# Fitting a nanobody to a pyridoxamine 5'-phosphate oxidase domain

The surface this nanobody covers combines a stretch of exposed strand backbone, a patch of tryptophans and tyrosines, a lysine on a helix and a loop carrying aspartates. It belongs to a bacterial pyridoxamine 5'-phosphate oxidase N-terminal domain-containing protein. Every structure and every effect on binding described here is computed, with nothing measured.

Target sequence: MTLDPQVDHRLRTEQNLWLATVRPNGTPHLVAIWFVWVAEKIYLCTGGDSVKVRNLTQNPQVSLALEDGTRPIVIEGLARPIDHPPAAVVDEFQRKYAWNIAGDDTYTQVIEIEPKRIRA

Starting nanobody: QVQLQESGGGLVQPGGSLRLSCAASGRTFSFGREGWFRQAPGKGREFVASIDISEGDTDYTDSVKGRFTISRDNAKNTMYLQMNNLKPEDTATYYCARVAVDIPPRIPKFYDHWGQGTQVTVSS

Backbone model:
């Protein structure tokens, strides 16, 4: 199945998304975060002890939205921590943000998000 | 537009204490990250401490752990750095900074708003 090229373009170029995770008590948590779009998956890199990582480790269901609510893109998916991001992910963080995630000793947790539904 | 204003710097003897403040004007921040960085003459900006505005998570460079405490008064839109047991190597210009997005807390170039700095000098 083919993703709309405009949706693909926005996922490659827009700087931020909102990430919703579910706390252990069932309440929502929402944060703006950097992301990359590689091989039809979303990747994040953040602190391993953060609230968002604790939440998604216990409940992998996440919702994501790009920043422009008048042209919405919403993604529902499953998140998982990964230890070794693909080289293409490291390269895309470097291209998009000038950030070498492989060399960062504070933000060490890469999160892979498999989209289950993309609504535009 | 956001403007950040540091205050509370000064001259202090080794072992003394200072409390720095960073007041934000303009837009009120409800989430994101704020931090303190410092710069000694001839050196780049060094990370000192950061705090997540909404969740309160803190991060400190190793050389200040146990001596410095970062905090925030959300009602006043003001961040603080309590500096105890000050040492000559803490001498620097201290800058506050902020960003609205979850970014690596220790990398100065990723913060998008900066204050003008306040001088801290630790000398007998």
């Amino acid at each position: 199945m083919t993703l709309d090229p405009q949706v693909d373009h926005r996922l490659r170029t827009e700087q931020n998304l909102w990430l919703a995770t579910v706390r252990p008590n069932g309440t929502p948590h929402l944060v703006a975060i950097w992301f990359v779009w590689v091989a039809e998956k979303i990747y994040l890199c953040t602190g391993g002890d953060s609230v968002k990582v604790r939440n998604l480790t216990q409940n992998p269901q996440v919702s994501l939205a790009l920043e422009d609510g008048t042209r919405p893109i919403v993604i529902e998916g499953l998140a998982r921590p990964i230890d070794h991001p693909p080289a293409a992910v490291v390269d895309e963080f470097q291209r998009k943000y000038a950030w070498n995630i492989a060399g960062d000793d504070t933000y060490t947790q890469v999160i892979e998000i498999e989209p289950k539904r993309i609504r535009a | 537009q956001v403007q950040l204003q540091e205050s509370g710097g000064g001259l202090v003897q080794p072992g003394g204490s200072l409390r720095l403040s960073c007041a934000a004007s303009g837009r009120t921040f409800s989430f994101g990250r704020e931090g303190w960085f410092r710069q000694a003459p001839g050196k780049g900006r060094e990370f000192v401490a950061s705090i997540d505005i909404s969740e309160g998570d803190t991060d400190y460079t190793d050389s200040v752990k146990g001596r410095f405490t970062i905090s925030r008064d959300n009602a006043k839109n003001t961040m603080y750095l309590q500096m105890n047991n000050l040492k000559p190597e803490d001498t620097a210009t201290y800058y506050c900074a902020r960003v609205a997005v979850d970014i690596p807390p220790r990398i100065p170039k990723f913060y998008d708003h900066w204050g003008q700095g306040t001088q801290v000098t630790v000398s007998s």

Residues are numbered sequentially along each chain, without an antibody numbering scheme. Each mutant is built on the running best and compared with it.

## CDR3 along the target's strand

The first mutant combines V101→A and I103→M in the binder's CDR3 loop, and is predicted to bind worse. In the starting design, V101 nestles against target N16, A32, I33 and W34, while I103 rests on W34 and hydrogen bonds through its backbone to target Y107. The mutant cannot be placed reliably, so we can only infer that alanine fills too little space or that methionine is too flexible.

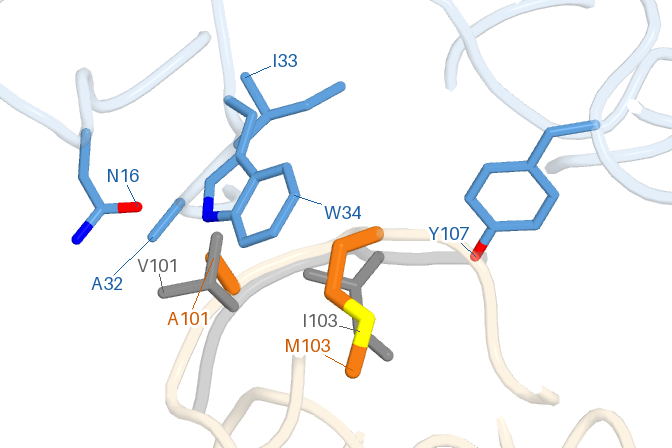
V101→A and I103→M, with old side chains gray, new ones orange and target N16, A32, I33, W34 and Y107 blue. Only one of the repeated predictions is pictured each time, with dashes for its possible hydrogen bonds; a bond that most other predictions lack is treated as absent in the text.

Pairing V101→T with I107→L is disfavored by the calculation. Binder I107 only grazes target W99 and D104, and the new contacts are uncertain. Threonine has valine's shape, but its hydroxyl may be costly to bury among largely nonpolar neighbors.

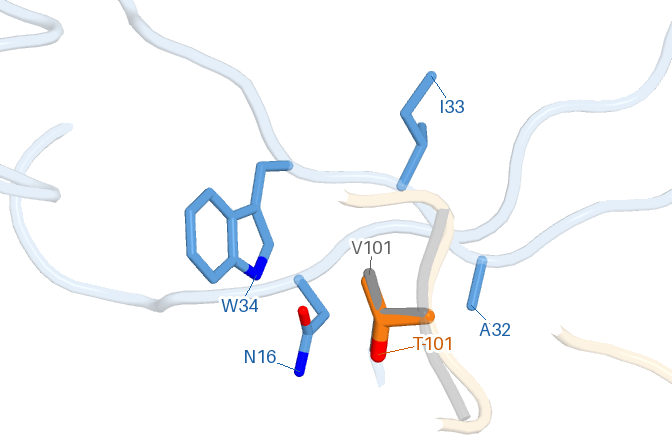
V101→T beside target N16, A32, I33 and W34.

With E55→Q in CDR2 and D102→W in CDR3, the nanobody is expected to be a weaker binder. E55 starts with a salt bridge to target R23 and a contact with V51. D102 pairs its backbone with target A32, lies against I33 and Y107, hydrogen bonds to T46 and Y107, and forms a salt bridge with K52. No dependable arrangement emerges for the mutant, perhaps because each swap removes a paired negative charge.

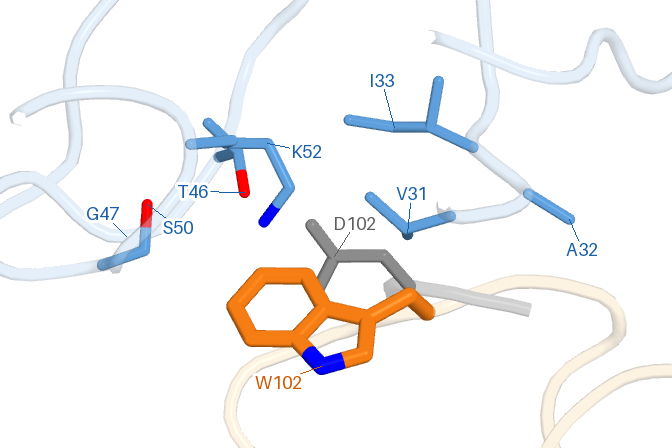
D102→W among target A32, I33, T46 and K52.

Together, V101→Y and D102→H are predicted to destabilize the complex, leaving the starting design as the running best. The mutant's position is unresolved. Both rings could crowd target A32 and I33, and histidine offers target K52 no negative charge.

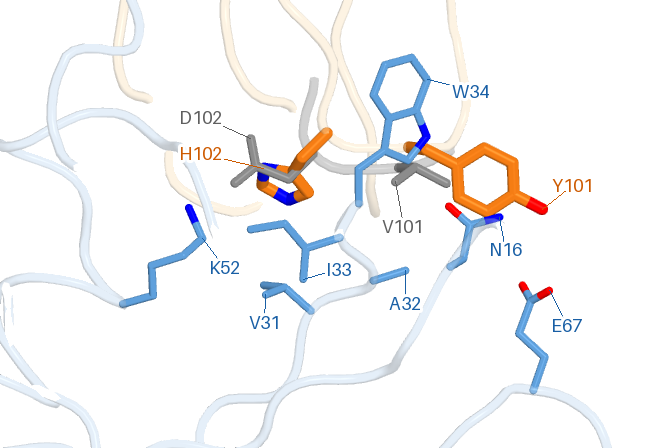
V101→Y and D102→H near target N16, A32, I33, W34 and K52.

## The aromatic patch and the neighboring strand

The mutant with K109→R and F110→G is predicted to bind better and becomes the running best. At this end of CDR3, lysine's hydrogen bond to the backbone of target A98 gives way to arginine lying against Y97 and A98. Phenylalanine covers target W34 and W99, whereas glycine only brushes W34.

Meanwhile, binder P104 settles onto target W34 and binder I107 onto W99, though binder R106 no longer rests against target T106. Removing the ring may let the loop sit more snugly, but the two swaps' contributions cannot be separated.

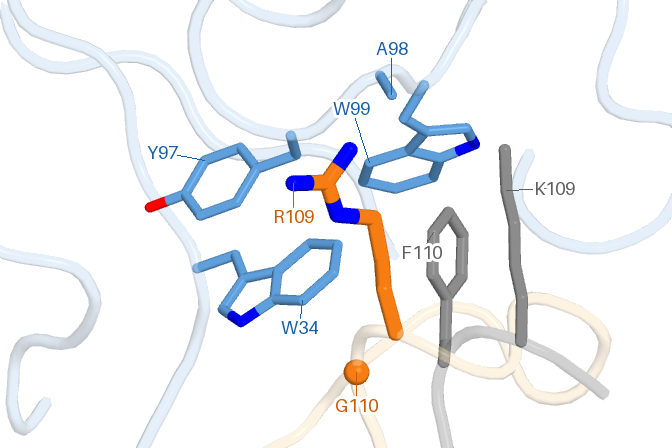
K109→R and F110→G by target W34, Y97, A98 and W99.

The calculation strongly disfavors A100→L combined with D102→P. Binder A100 has no lasting target contact, and the mutant yields no trustworthy placement. Proline lacks both the carboxylate that meets target K52 and a backbone NH, so it could also disrupt the pairing with target A32.

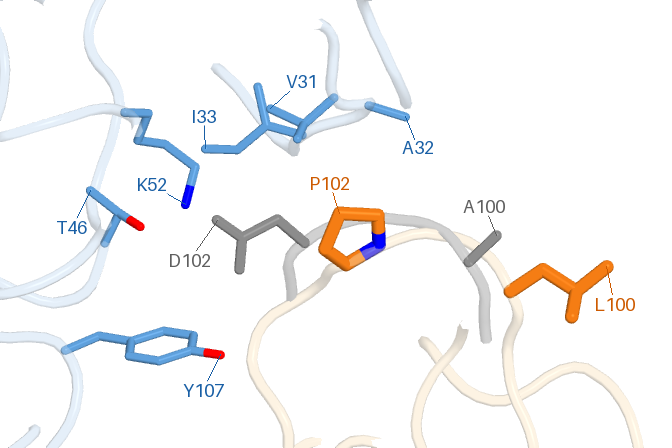
A100→L and D102→P near target A32, I33, T46, K52 and Y107.

Combining I103→M with the reversion G110→F is predicted to weaken binding. Methionine keeps isoleucine's contact with target W34 and its backbone hydrogen bond to Y107, and phenylalanine again reaches target W34 and W99. These contacts do not explain the result, and either swap could be responsible.

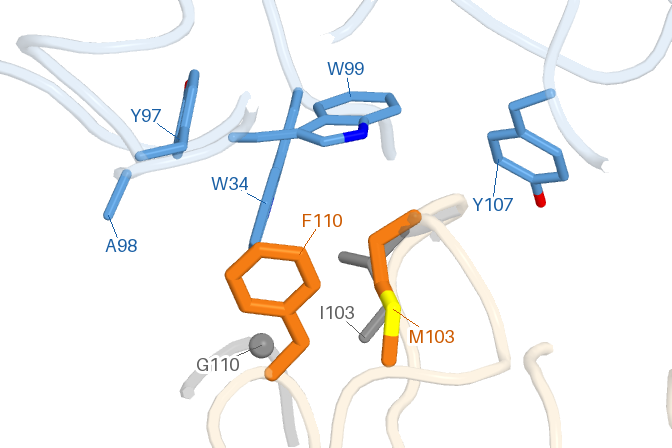
I103→M and G110→F against target W34, W99 and Y107.

A nanobody carrying D102→T and R109→N is expected to be a far weaker binder. Its geometry is uncertain, but neutral threonine cannot keep the salt bridge to target K52. Asparagine may also be too short to lie along target Y97 and A98 as arginine does.

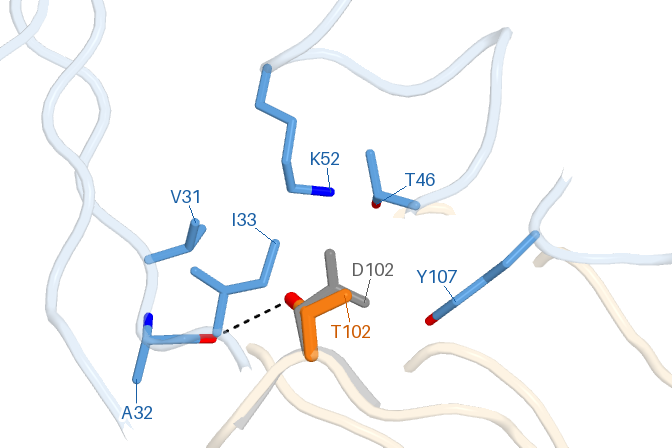
D102→T beside target A32, I33, T46, K52 and Y107.

On its own, D102→W is predicted to destabilize the complex greatly, so the running best stays unchanged. Although no clear bound arrangement appears, here the loss traces to a single position. A bulky, neutral ring probably cannot replace a small carboxylate held by target T46, K52 and Y107.

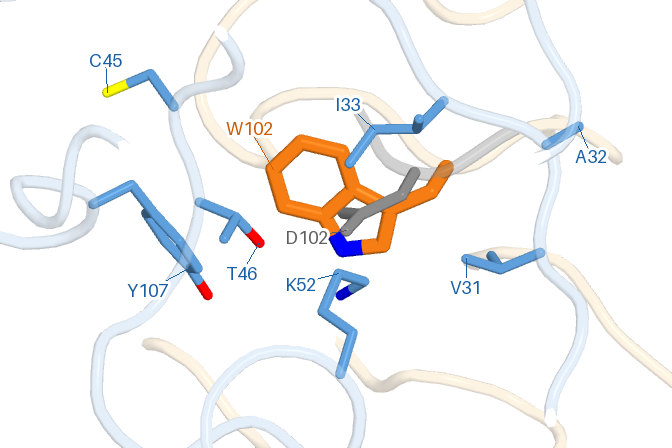
D102→W with target A32, I33, T46, K52 and Y107.

## CDR2 and the loops around the center

The CDR2 swap S54→E is favored by the calculation and is carried forward. Neither serine nor glutamate touches the target consistently, so direct contacts offer no explanation.

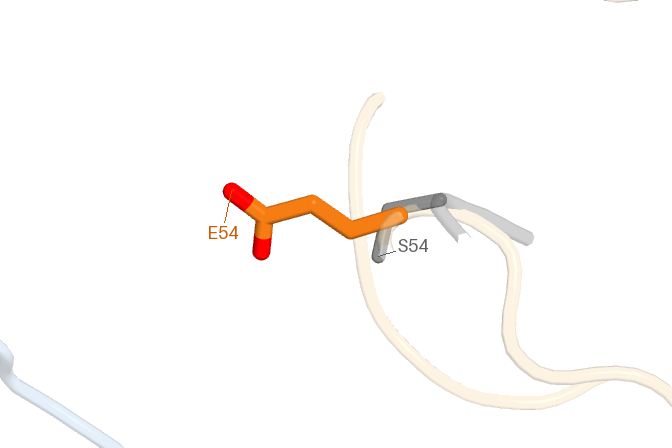
S54→E, with no target residue close enough to be drawn.

Adding D59→N in CDR2 and I107→L in CDR3 is predicted to stabilize the complex, and both join the running best. Binder N59 keeps aspartate's hydrogen bond to target T106, with less close packing. Binder L107 reaches target W34 as well as W99, where isoleucine rests only on W99. Leucine's branching may suit the tryptophan pair, but it is never tested alone and also appears in the earlier, disfavored mutant with V101→T.

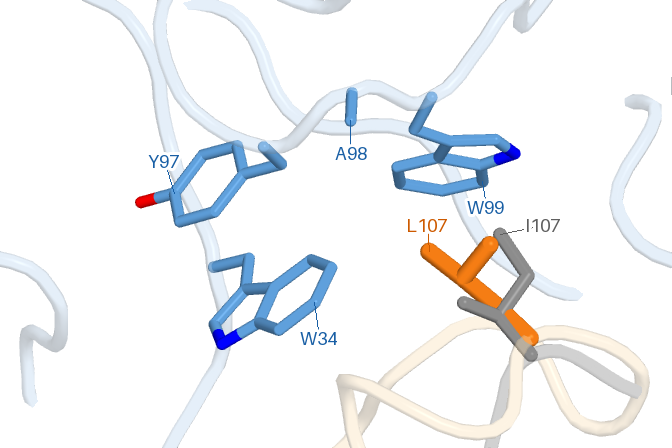
I107→L beside target W34, Y97, A98 and W99.

With E55→T and R106→H, the design is predicted to bind worse. Binder E55 only skims target V51 at this stage, and threonine loses even that. Binder R106 hydrogen bonds to target T106, while histidine makes just glancing contact with target W99 and D104. Elsewhere, binder P104 gains contact with target Y107, but D102 loses a backbone hydrogen bond it has acquired with target W34. The lost bonds may outweigh the gain.

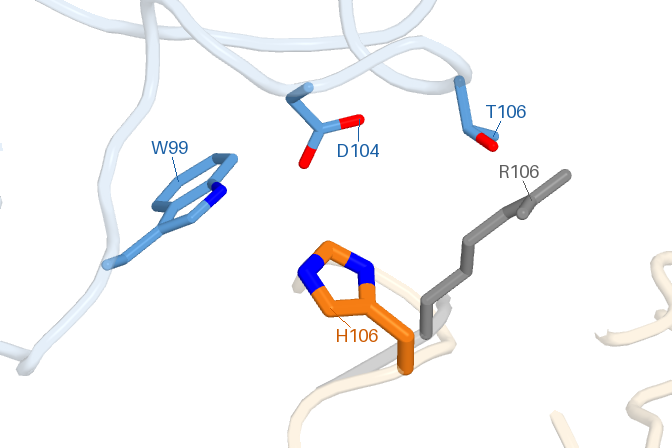
R106→H near target W99, D104 and T106.

The pair D102→K and R106→S is heavily disfavored by the calculation. Binder K102 keeps the backbone pairing with target A32 and leans on V31 and I33, but the hydrogen bonds to W34, T46 and Y107 disappear, as does the salt bridge. Its positive charge probably sits poorly near target K52. Serine, for its part, trades arginine's hydrogen bond to target T106 for a faint touch.

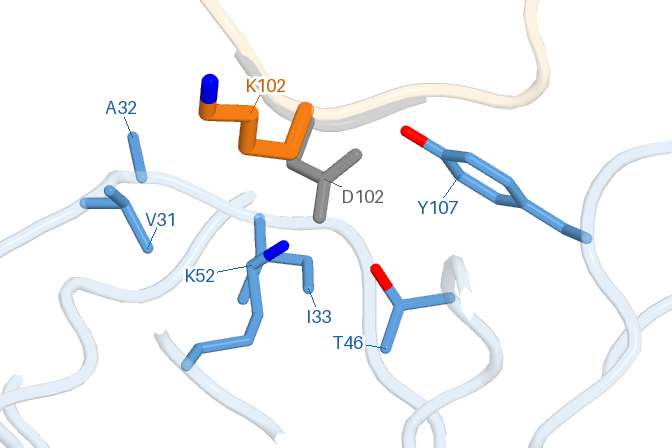
D102→K among target V31, A32, I33, T46, K52 and Y107.

Making R33→I in CDR1 along with R106→K is expected to give a stronger binder, which becomes the running best. Binder R33's hydrogen bond to target Y107 gives way to marginal contact from isoleucine. Binder K106 replaces the hydrogen bond to target T106 with a salt bridge to target D105. That charge pairing plausibly suits this acidic loop, though neither swap is tested separately.

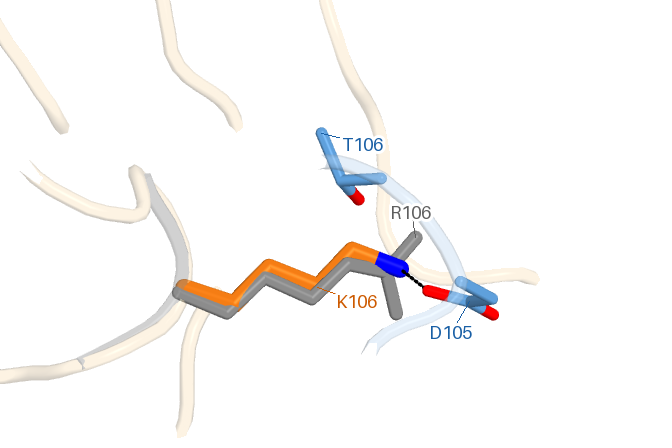
R106→K next to target D105 and T106.

The single swap E55→D is predicted to bind worse, so glutamate stays. In the running best, E55 rests against target V51, which aspartate scarcely reaches. Since the charge is unchanged, the shorter side chain is the likely cause.

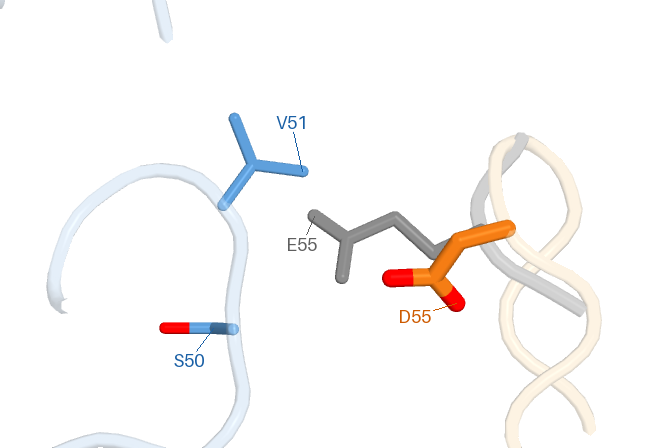
E55→D beside target S50 and V51.

## The whole interface

The best design overall carries R33→I, S54→E, D59→N, R106→K, I107→L, K109→R and F110→G. It is predicted to bind far better than the start, and its interface is modelled with confidence.

Final nanobody: QVQLQESGGGLVQPGGSLRLSCAASGRTFSFGIEGWFRQAPGKGREFVASIDIEEGDTNYTDSVKGRFTISRDNAKNTMYLQMNNLKPEDTATYYCARVAVDIPPKLPRGYDHWGQGTQVTVSS

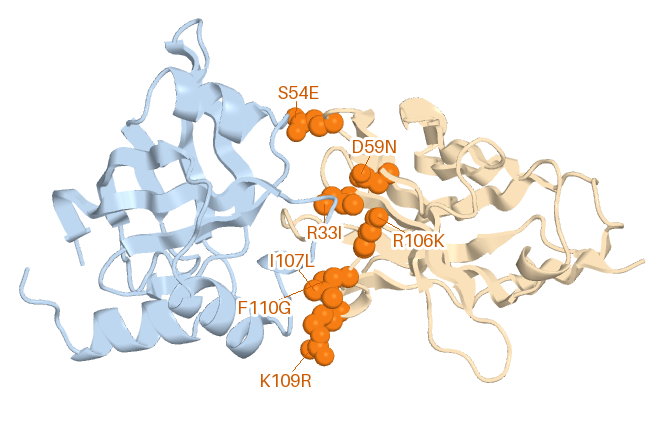
The final complex, with the target pale blue, the binder pale orange and side chains that differ from the start as orange spheres.

Above all, the predictions favor aspartate at binder position 102, where the backbone pairs with target A32 and the side chain meets T46, K52 and Y107. Every mutant with tryptophan, histidine, proline, threonine or lysine there is disfavored, although only tryptophan is tested alone.

Around that polar anchor, they favor nonpolar side chains: binder V101 against the target's strand, and I103, P104 and L107 over the patch formed by target W34 and W99. The favored designs pair glycine at binder position 110 with R109 lying along target Y97 and A98.

At the edges, the calculation prefers glutamate over serine at binder position 54 and over aspartate at 55. Binder K106 facing target D105 and binder N59 beside target T106 are supported only as parts of paired swaps, as are I33 and L107. The changes to avoid, on these predictions, are replacing D102 and shortening E55, and more tentatively altering V101 or putting methionine at 103.